# A nanobody against a fungal SCP domain

The target, an SCP domain-containing protein from Cochliobolus heterostrophus, poses a problem of mixed chemistry. Its binding site brings together a strand, helices and flexible-looking loops, with nonpolar side chains lying close to charged ones. A binder has to cover the greasy surface while compensating any polar groups that it takes out of water. Here the binder is a nanobody of 112 residues. All structures and binding effects described are computed predictions, not measurements.

Target sequence, possibly one domain of the full protein: MEMKTLTHKRQLELNAMDTVTASKGVMIHKLNPGTFGQVLAPGDTTNFEHVFVGGWLCEKPETPGLDGVCQRESDGWDYRGQTGHAEILMSKDFSEIGCAHSTGIWCCDLA

Starting nanobody: EVQLVESGGGLVQAGGSLRLSCVASGIGSNMFLSAWYRQPPGNERDWVATIIVIFLFYADSVKGRFTVSRDNAKNTLYLQMNSLEPEDTATYYCWDFNNEIWGQGTLVTVSS

The predicted pose of the binder on its target:
């Protein structure tokens, strides 16, 4: 099983914060300079890890290494046939991440 | 009831290495969503590293020196600490995001 390391970058965190504050509670993408991938999902400040897994990764529950976590973590999520969030997070093109939350929305920017 | 027990702490010279373990027990316990934190003497608890399933995240201060890993068969979270510095002196705690519980901690002292 291959593990993926994502390195925190402050500029990506600031870009993510700008996106969620500019959206005012609506999930609207905004790719500021330095951001090449972006994922958004609803959630509160106490559930980021579950948003990361259930909201994004579990769009592709067949991904090696998830080991059935999506049986629980997918509960309450509606992917509407999309896989783009999981694809962005898994992409070998990205090694850096910064995340922020505002007004019920989590955003992570990747580069 | 889920319980976390850290071990592997001790006294080590600067530049040395230690491997910490955190064993989870109890029905339904696992370390798929888990983290290491540390509390230096007289200071607040600081984040060190996180596992979210197949993703690894590290605080800037430990990147390249520390490696977090998980052994699912042993229900154990590890922290391999290399190139230790006196600033790494702290009580190290593991955290389980699913059950929202802490371990009791294991003390690491890095001497100069």
């Amino acid at each position: 099983m291959e593990m993926k390391t994502l390195t925190h970058k402050r500029q990506l965190e600031l870009n993510a914060m700008d996106t969620v504050t500019a959206s005012k509670g609506v999930m609207i993408h905004k790719l500021n300079p330095g951001t090449f991938g972006q994922v958004l999902a609803p959630g509160d400040t106490t559930n980021f890890e579950h948003v990361f897994v259930g909201g994004w990764l579990c769009e592709k529950p067949e991904t090696p290494g998830l080991d059935g976590v999506c049986q629980r973590e997918s509960d309450g999520w509606d992917y509407r046939g999309q896989t783009g969030h999981a694809e962005i997070l898994m992409s070998k093109d990205f090694s850096e991440i910064g995340c922020a939350h505002s007004t019920g929305i989590w955003c992570c920017d990747l580069a | 009831e889920v319980q976390l027990v850290e071990s592997g702490g001790g006294l080590v010279q600067a530049g040395g290495s230690l491997r910490l373990s955190c064993v989870a027990s109890g029905i339904g316990s696992n370390m798929f969503l888990s983290a290491w934190y540390r509390q230096p003497p007289g200071n607040e608890r600081d984040w060190v590293a996180t596992i979210i399933v197949i993703f690894l995240f590290y605080a800037d201060s430990v990147k390249g020196r520390f490696t977090v890993s998980r052994d699912n068969a042993k229900n154990t979270l590890y922290l391999q600490m290399n190139s230790l510095e006196p600033e790494d002196t702290a009580t190290y705690y593991c955290w389980d995001f699913n059950n929202e519980i802490w371990g009791q901690g294991t003390l690491v002292t890095v001497s100069s």

Residues are numbered sequentially along each chain, not by an antibody scheme. Each round makes a mutation in the template, the best design so far, and is judged against it. At the outset, the nanobody's CDR2 runs along the target strand around Lys4 and Leu6, while CDR1 and CDR3 meet the helical surface around Glu49.

## Round 1: I51H

The nanobody's Ile51, in CDR2, only grazes target Met3. Replacing it with histidine gives a large predicted loss. His51 does pack against Met3, and binder Tyr58 gains backbone hydrogen bonds, but binder Ile52 leaves target Glu49. These shifts hardly explain so large an effect; a polar ring may disturb the nanobody's own packing.

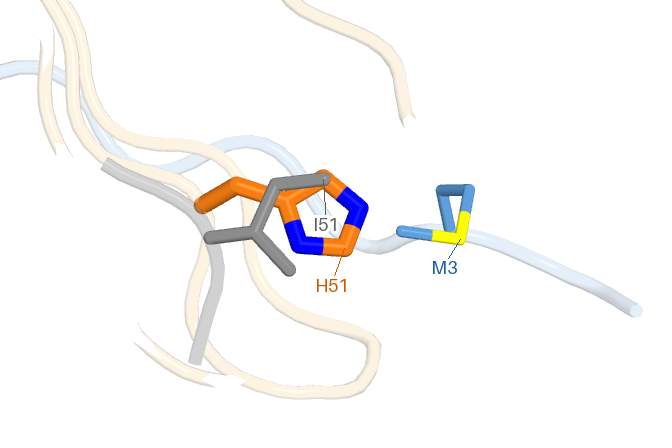
I51H beside target Met3, with the old side chain in gray, the new one in orange and target residues in blue. Only one of the repeated predictions is pictured each time, with dashes for its possible hydrogen bonds; some don't hold up in repeat predictions, and the text doesn't count them.

## Round 2: F55A

Phe55 of CDR2 sits in a largely nonpolar pocket formed by target Lys4, Leu6, Phe52, Leu57, Leu89 and Met90. With alanine here, the design scores below the template. The methyl group reaches only target Phe52, and new packing by the neighboring binder residues Val53 and Ile54 apparently fails to make up for the ring in this template.

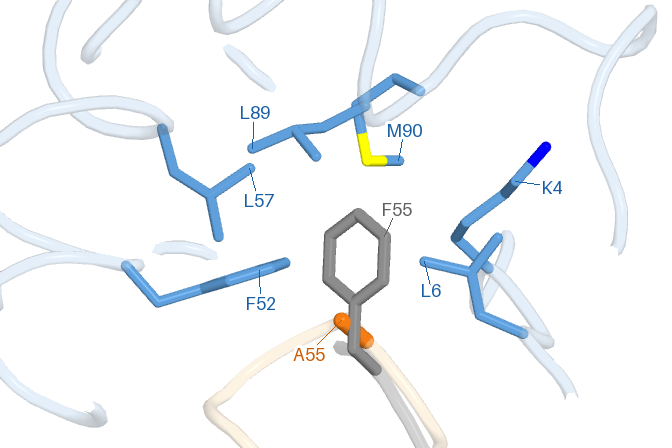
F55A among target Lys4, Leu6, Phe52, Leu57, Leu89 and Met90.

## Round 3: I54G

Ile54 of CDR2 packs against target Met1, Met3, Gly65 and Met90, and its backbone hydrogen-bonds to that of Lys4. On mutation to glycine, predicted affinity decreases sharply. Gly54 keeps the backbone bond and adds another to target Met3, but the side-chain packing is gone. Lost nonpolar burial and a floppier loop probably outweigh the added bond.

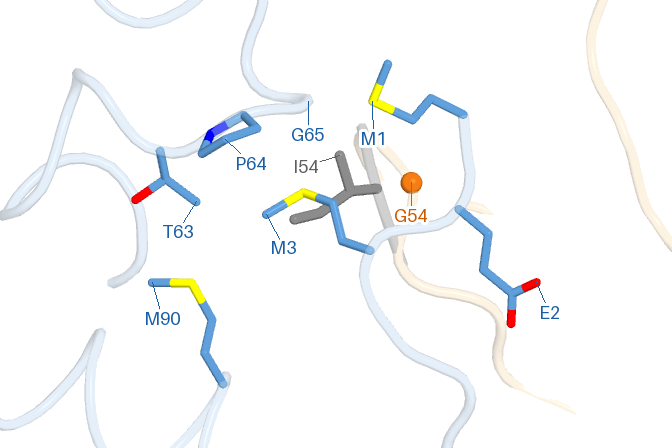
I54G with target Met1, Met3, Gly65 and Met90.

## Round 4: I54P

Proline now replaces the same isoleucine, with its methionine contacts and its backbone bond to target Lys4. The mutation is computed to be highly unfavorable, and no reliable binding pose emerges. Proline has no amide hydrogen and restricts the backbone, either of which could spoil pairing with the target strand.

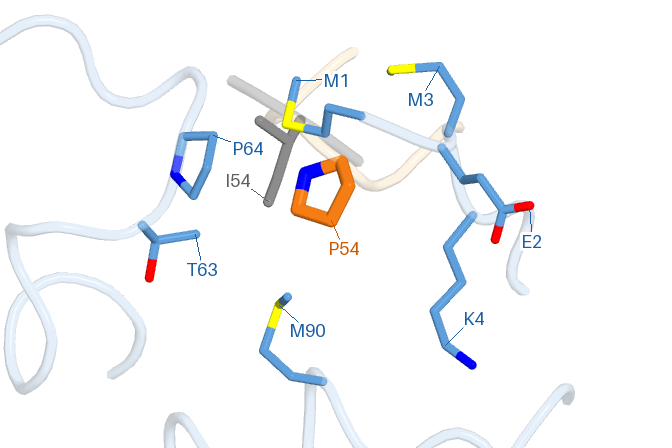
I54P near target Met1, Met3, Lys4 and Met90.

## Round 5: F57M

The CDR2 residue Phe57 rests against target Leu6, Phe52 and Ile97. With methionine in its place, predicted binding is reduced. Met57 touches only target Phe52. Its flexible chain may sit less securely than the ring, particularly against Leu6.

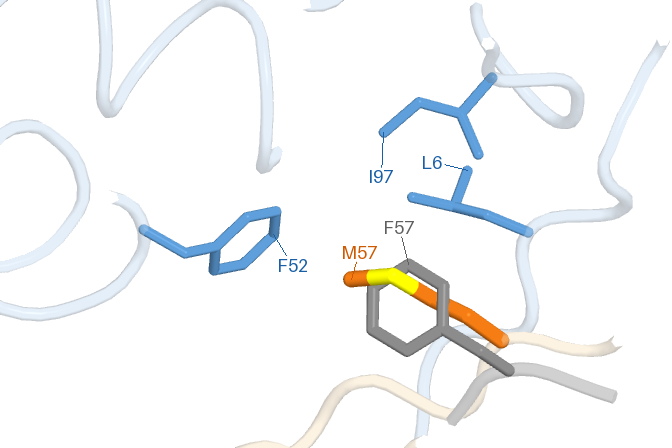
F57M with target Leu6, Phe52 and Ile97.

## Round 6: F55L

Leucine takes the place of binder Phe55 in the pocket lined by target Leu6, Phe52, Leu57, Leu89 and Met90. The result scores far below the template, and the complex cannot be modelled with confidence. Leucine looks more conservative than alanine yet fares worse, so hydrophobic bulk alone is a poor guide. Shape may matter, though there is no pose to show how.

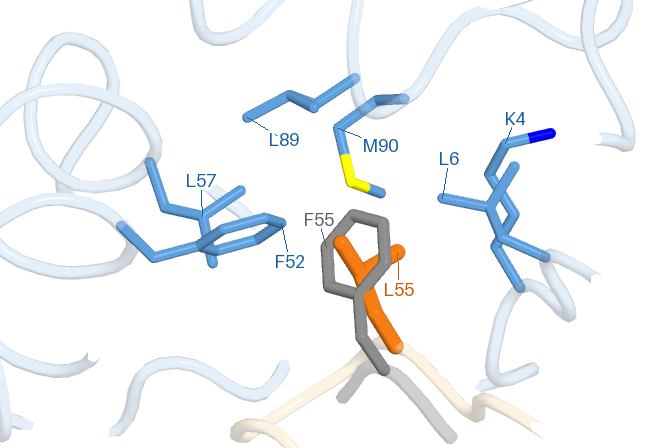
F55L among target Lys4, Leu6, Phe52, Leu57, Leu89 and Met90.

## Round 7: F97E

In CDR3, Phe97 lies against target Glu49 and is exchanged for glutamate. Predicted affinity increases, and this design becomes the template. Glu97 packs against target Asn47 and Glu49 and hydrogen-bonds to the backbone of Phe48, Glu49 and His50. This looks like the capping of a helix, whose first turn offers free amide hydrogens to a carboxylate, and it may outweigh repulsion from Glu49. Elsewhere, binder Trp47 meets target His8, and Tyr58 pairs with the backbone of target Leu6 and His8.

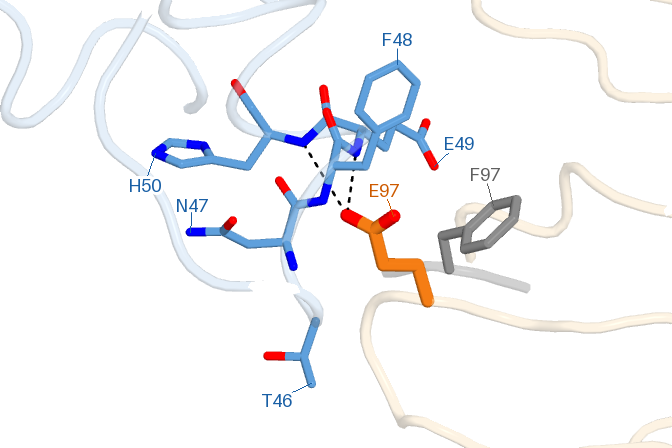
F97E beside target Asn47, Phe48, Glu49 and His50.

## Round 8: Y58H

Binder Tyr58 packs against target Thr5 while its backbone bonds to Leu6 and His8. Histidine at this position is computed to be unfavorable. The backbone bonds survive, but the Thr5 contact does not, which suggests that the larger ring adds useful cover over the strand.

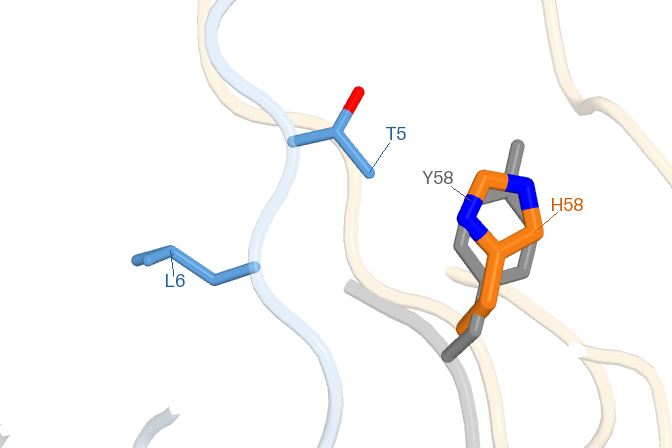
Y58H with target Thr5 and Leu6.

## Round 9: F57M

Methionine again replaces binder Phe57, which still touches target Leu6, Phe52 and Ile97, but the template now carries Glu97. Predicted binding is essentially unchanged, and the mutation is not kept. Met57 reaches only target Phe52, just as in round 5, so its contacts do not explain the different outcome. The ring seems to matter less in this background.

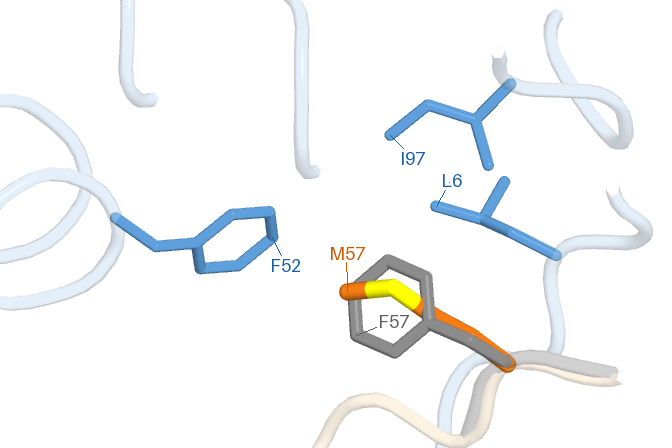
F57M with target Leu6, Phe52 and Ile97.

## Round 10: I54G

In the current template, binder Ile54 packs against target Met1, Met3 and Gly65 and bonds to the Lys4 backbone. Glycine brings a large predicted loss, this time without a trustworthy pose. The need for a side chain here appears to persist across both templates.

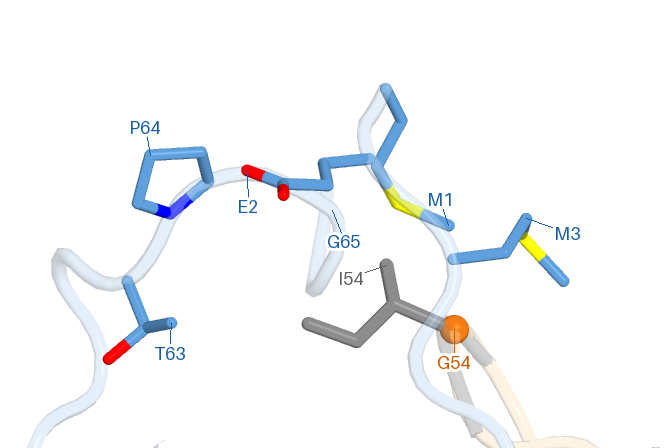
I54G with target Met1, Met3 and Gly65.

## Round 11: F55A

Binder Phe55, still seated between target Leu6, Phe52, Leu89 and their neighbors, is again cut back to alanine. The design scores about level with the template, which is retained. Ala55 touches only target Phe52, while binder Ile54 trades target Met1 for Leu66. The contacts do not explain why emptying the pocket costs so little here. Evidently a well-buried residue need not be indispensable.

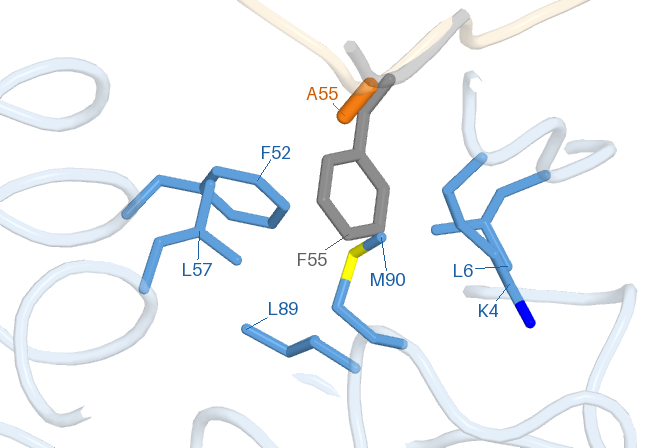
F55A among target Lys4, Leu6, Phe52, Leu57, Leu89 and Met90.

## Round 12: I52G

Ile52 of CDR2 lies against the target helix at Phe48, Glu49 and Phe52. When it becomes glycine, predicted binding is greatly reduced and the model finds no dependable pose. The mutation probably both removes cover from the helix and loosens the binder segment that leads into the strand pairing.

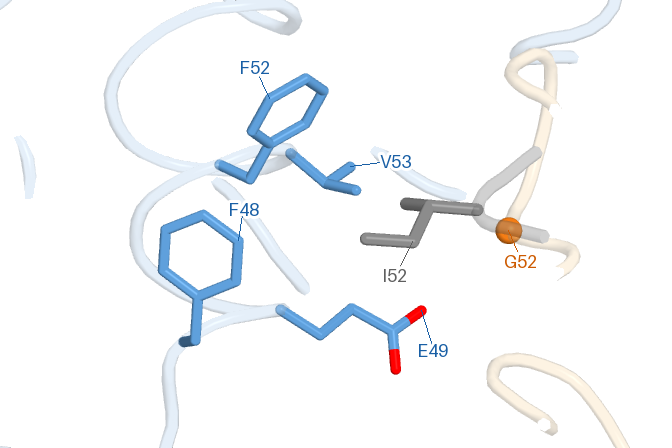
I52G with target Phe48, Glu49, Phe52 and Val53.

## Round 13: S34M

Ser34 of CDR1, which just brushes target Glu49, is enlarged to methionine. Predicted affinity decreases. Met34 finds no consistent partner on the target, and binder Glu97 loses its bond to the Glu49 backbone. The added bulk may perturb nearby binder residues while contributing nothing to the interface.

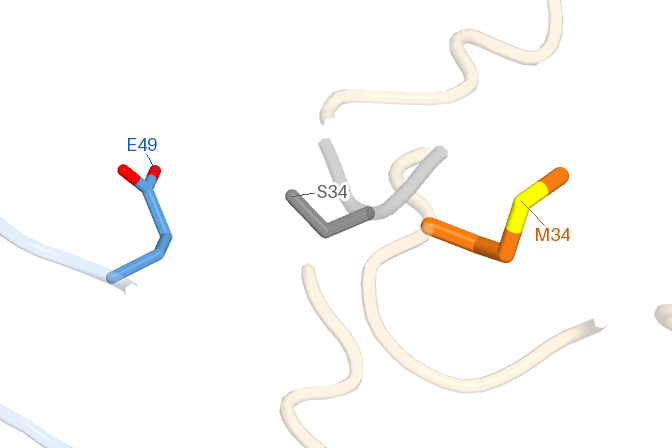
S34M near target Glu49.

## Round 14: F55N

Asparagine replaces binder Phe55 amid target Leu6, Phe52, Leu57, Leu89 and Met90. The mutation is computed to be strongly unfavorable and yields no convincing complex. Burying an amide among nonpolar groups is usually costly, but leucine fares badly too, so polarity cannot be the whole reason. These similarly shaped side chains may both fit awkwardly where a flat ring fits and a methyl group stays out of the way.

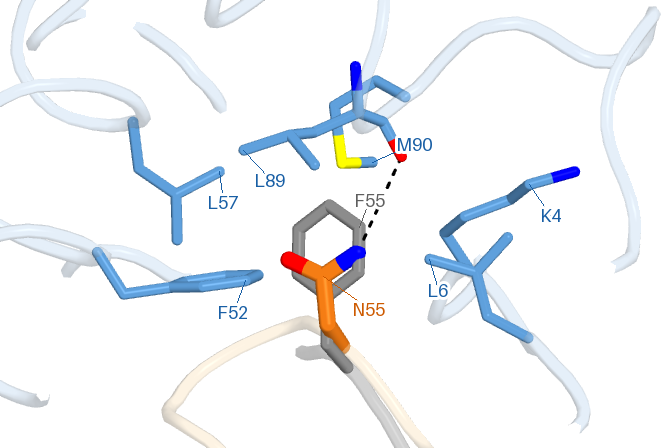
F55N among target Lys4, Leu6, Phe52, Leu57, Leu89 and Met90.

## Round 15: I54T

Threonine, which shares isoleucine's beta branch, replaces binder Ile54 against target Met1, Met3 and Gly65. There is a predicted loss, milder than with glycine or proline. Thr54 keeps these contacts and the backbone bond to target Lys4. The difference therefore seems to lie in the quality of the packing, since a smaller side chain bearing a hydroxyl is a poorer partner for methionines.

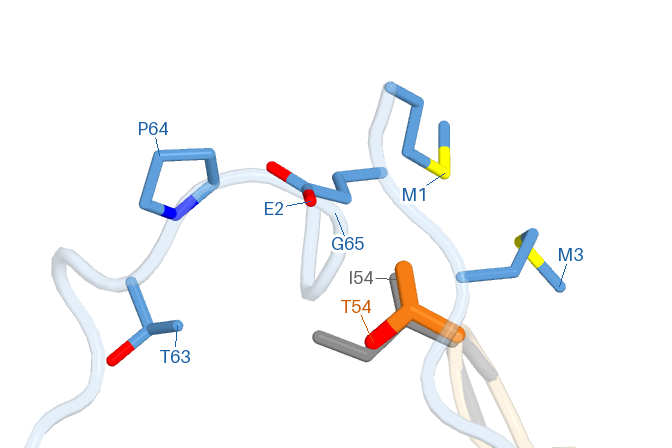
I54T with target Met1, Met3 and Gly65.

## Round 16: L33Y

Leu33 of CDR1 touched target Glu49, His50 and Val53 in the starting design, but has no stable contact in the present template. With tyrosine here, predicted binding is improved, and the mutation joins F97E in a new template. Tyr33 packs against those same target residues and hydrogen-bonds to Glu73. The longer side chain probably succeeds by laying its ring on one helix while its hydroxyl reaches a carboxylate beyond. Binder Phe32 also regains contact with target Asp67.

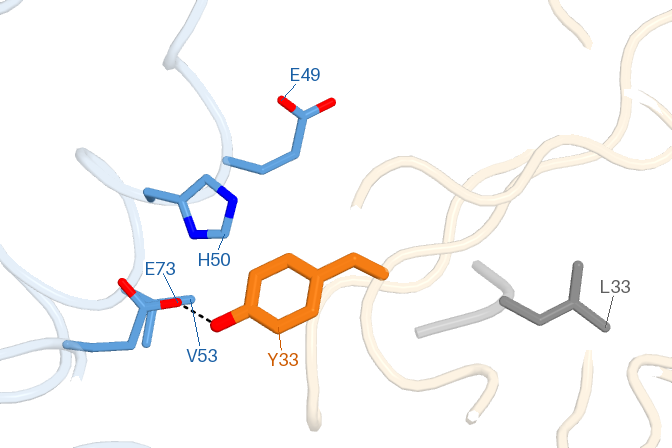
L33Y with target Glu49, His50, Val53 and Glu73, the old binder laid onto the new pose.

## Round 17: N98R

Asn98 of CDR3, in marginal contact with target His50, is changed to arginine. Predicted affinity stays about the same, and the template stands. Arg98 merely skims target Glu73 and forms no salt bridge. An opposite charge in the vicinity seems to offer little without a defined pairing.

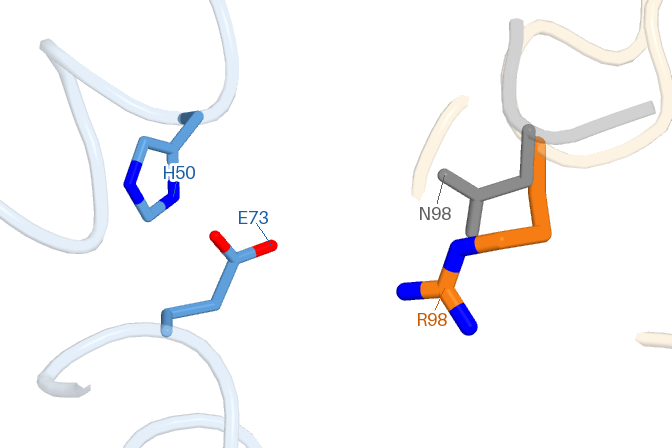
N98R near target His50 and Glu73.

## Round 18: F57I

Isoleucine replaces binder Phe57 beside target Leu6, Phe52 and Ile97. The design scores above the template, and the mutation is kept. Ile57 itself touches only Leu6, but binder Ile52 regains contact with target Phe52, and binder Asp60 meets target Thr7. A beta-branched residue favors an extended backbone and may help this segment settle against the target. Methionine, which lacks that branch and loses Leu6, gave no predicted gain in either template.

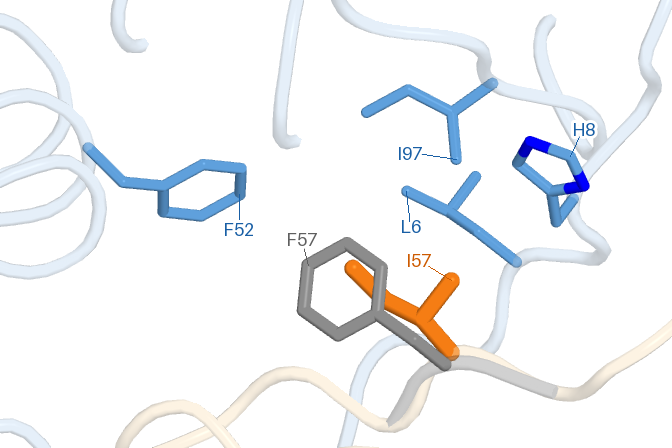
F57I with target Leu6, His8, Phe52 and Ile97.

## The resulting design

The best design combines L33Y+F57I+F97E. It scores far above the starting nanobody, and its interface is predicted with confidence.

Final nanobody: EVQLVESGGGLVQAGGSLRLSCVASGIGSNMFYSAWYRQPPGNERDWVATIIVIFLIYADSVKGRFTVSRDNAKNTLYLQMNSLEPEDTATYYCWDENNEIWGQGTLVTVSS

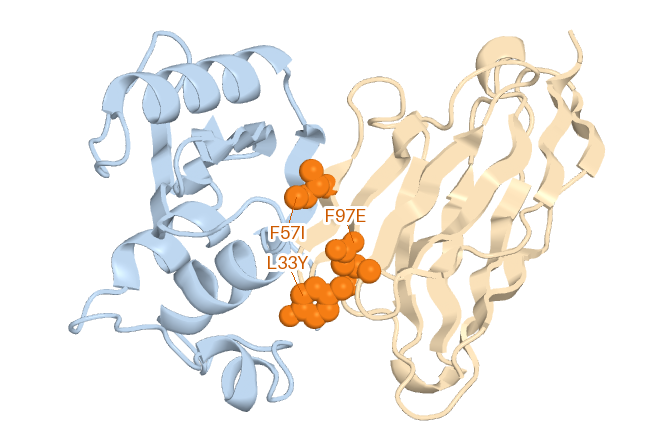
The whole final complex, with the target in pale blue, the binder in pale orange and the side chains that differ from the start as orange spheres.

## What this target asks of a binder

The predictions favor an extended CDR2 in which binder Ile54, Leu56 and Tyr58 pair backbones with target Lys4, Leu6 and His8. The side chains along this stretch matter as well. Isoleucine is preferred at binder position 52 against the helix, at 54 beside the target's loops and Met90, and at 57 against Leu6, while tyrosine at 58 covers Thr5. Phenylalanine remains the best-supported choice for binder position 55 in the nonpolar pocket, although alanine matches it in one template.

Around the helices, the predictions favor well-placed polar groups. Binder Tyr33 combines ring packing with a hydrogen bond to target Glu73. Glutamate is favored over phenylalanine at binder position 97 despite the nearby target Glu49, but its backbone hydrogen bonds are not seen in the final model, so helix capping remains a tentative explanation.

The mutations predicted to be most damaging in the binder are glycine at 52 or 54, proline at 54, leucine or asparagine at 55, and histidine at 51. Threonine at 54, histidine at 58 and methionine at 34 are also disfavored, and arginine at 98 brings no computed benefit.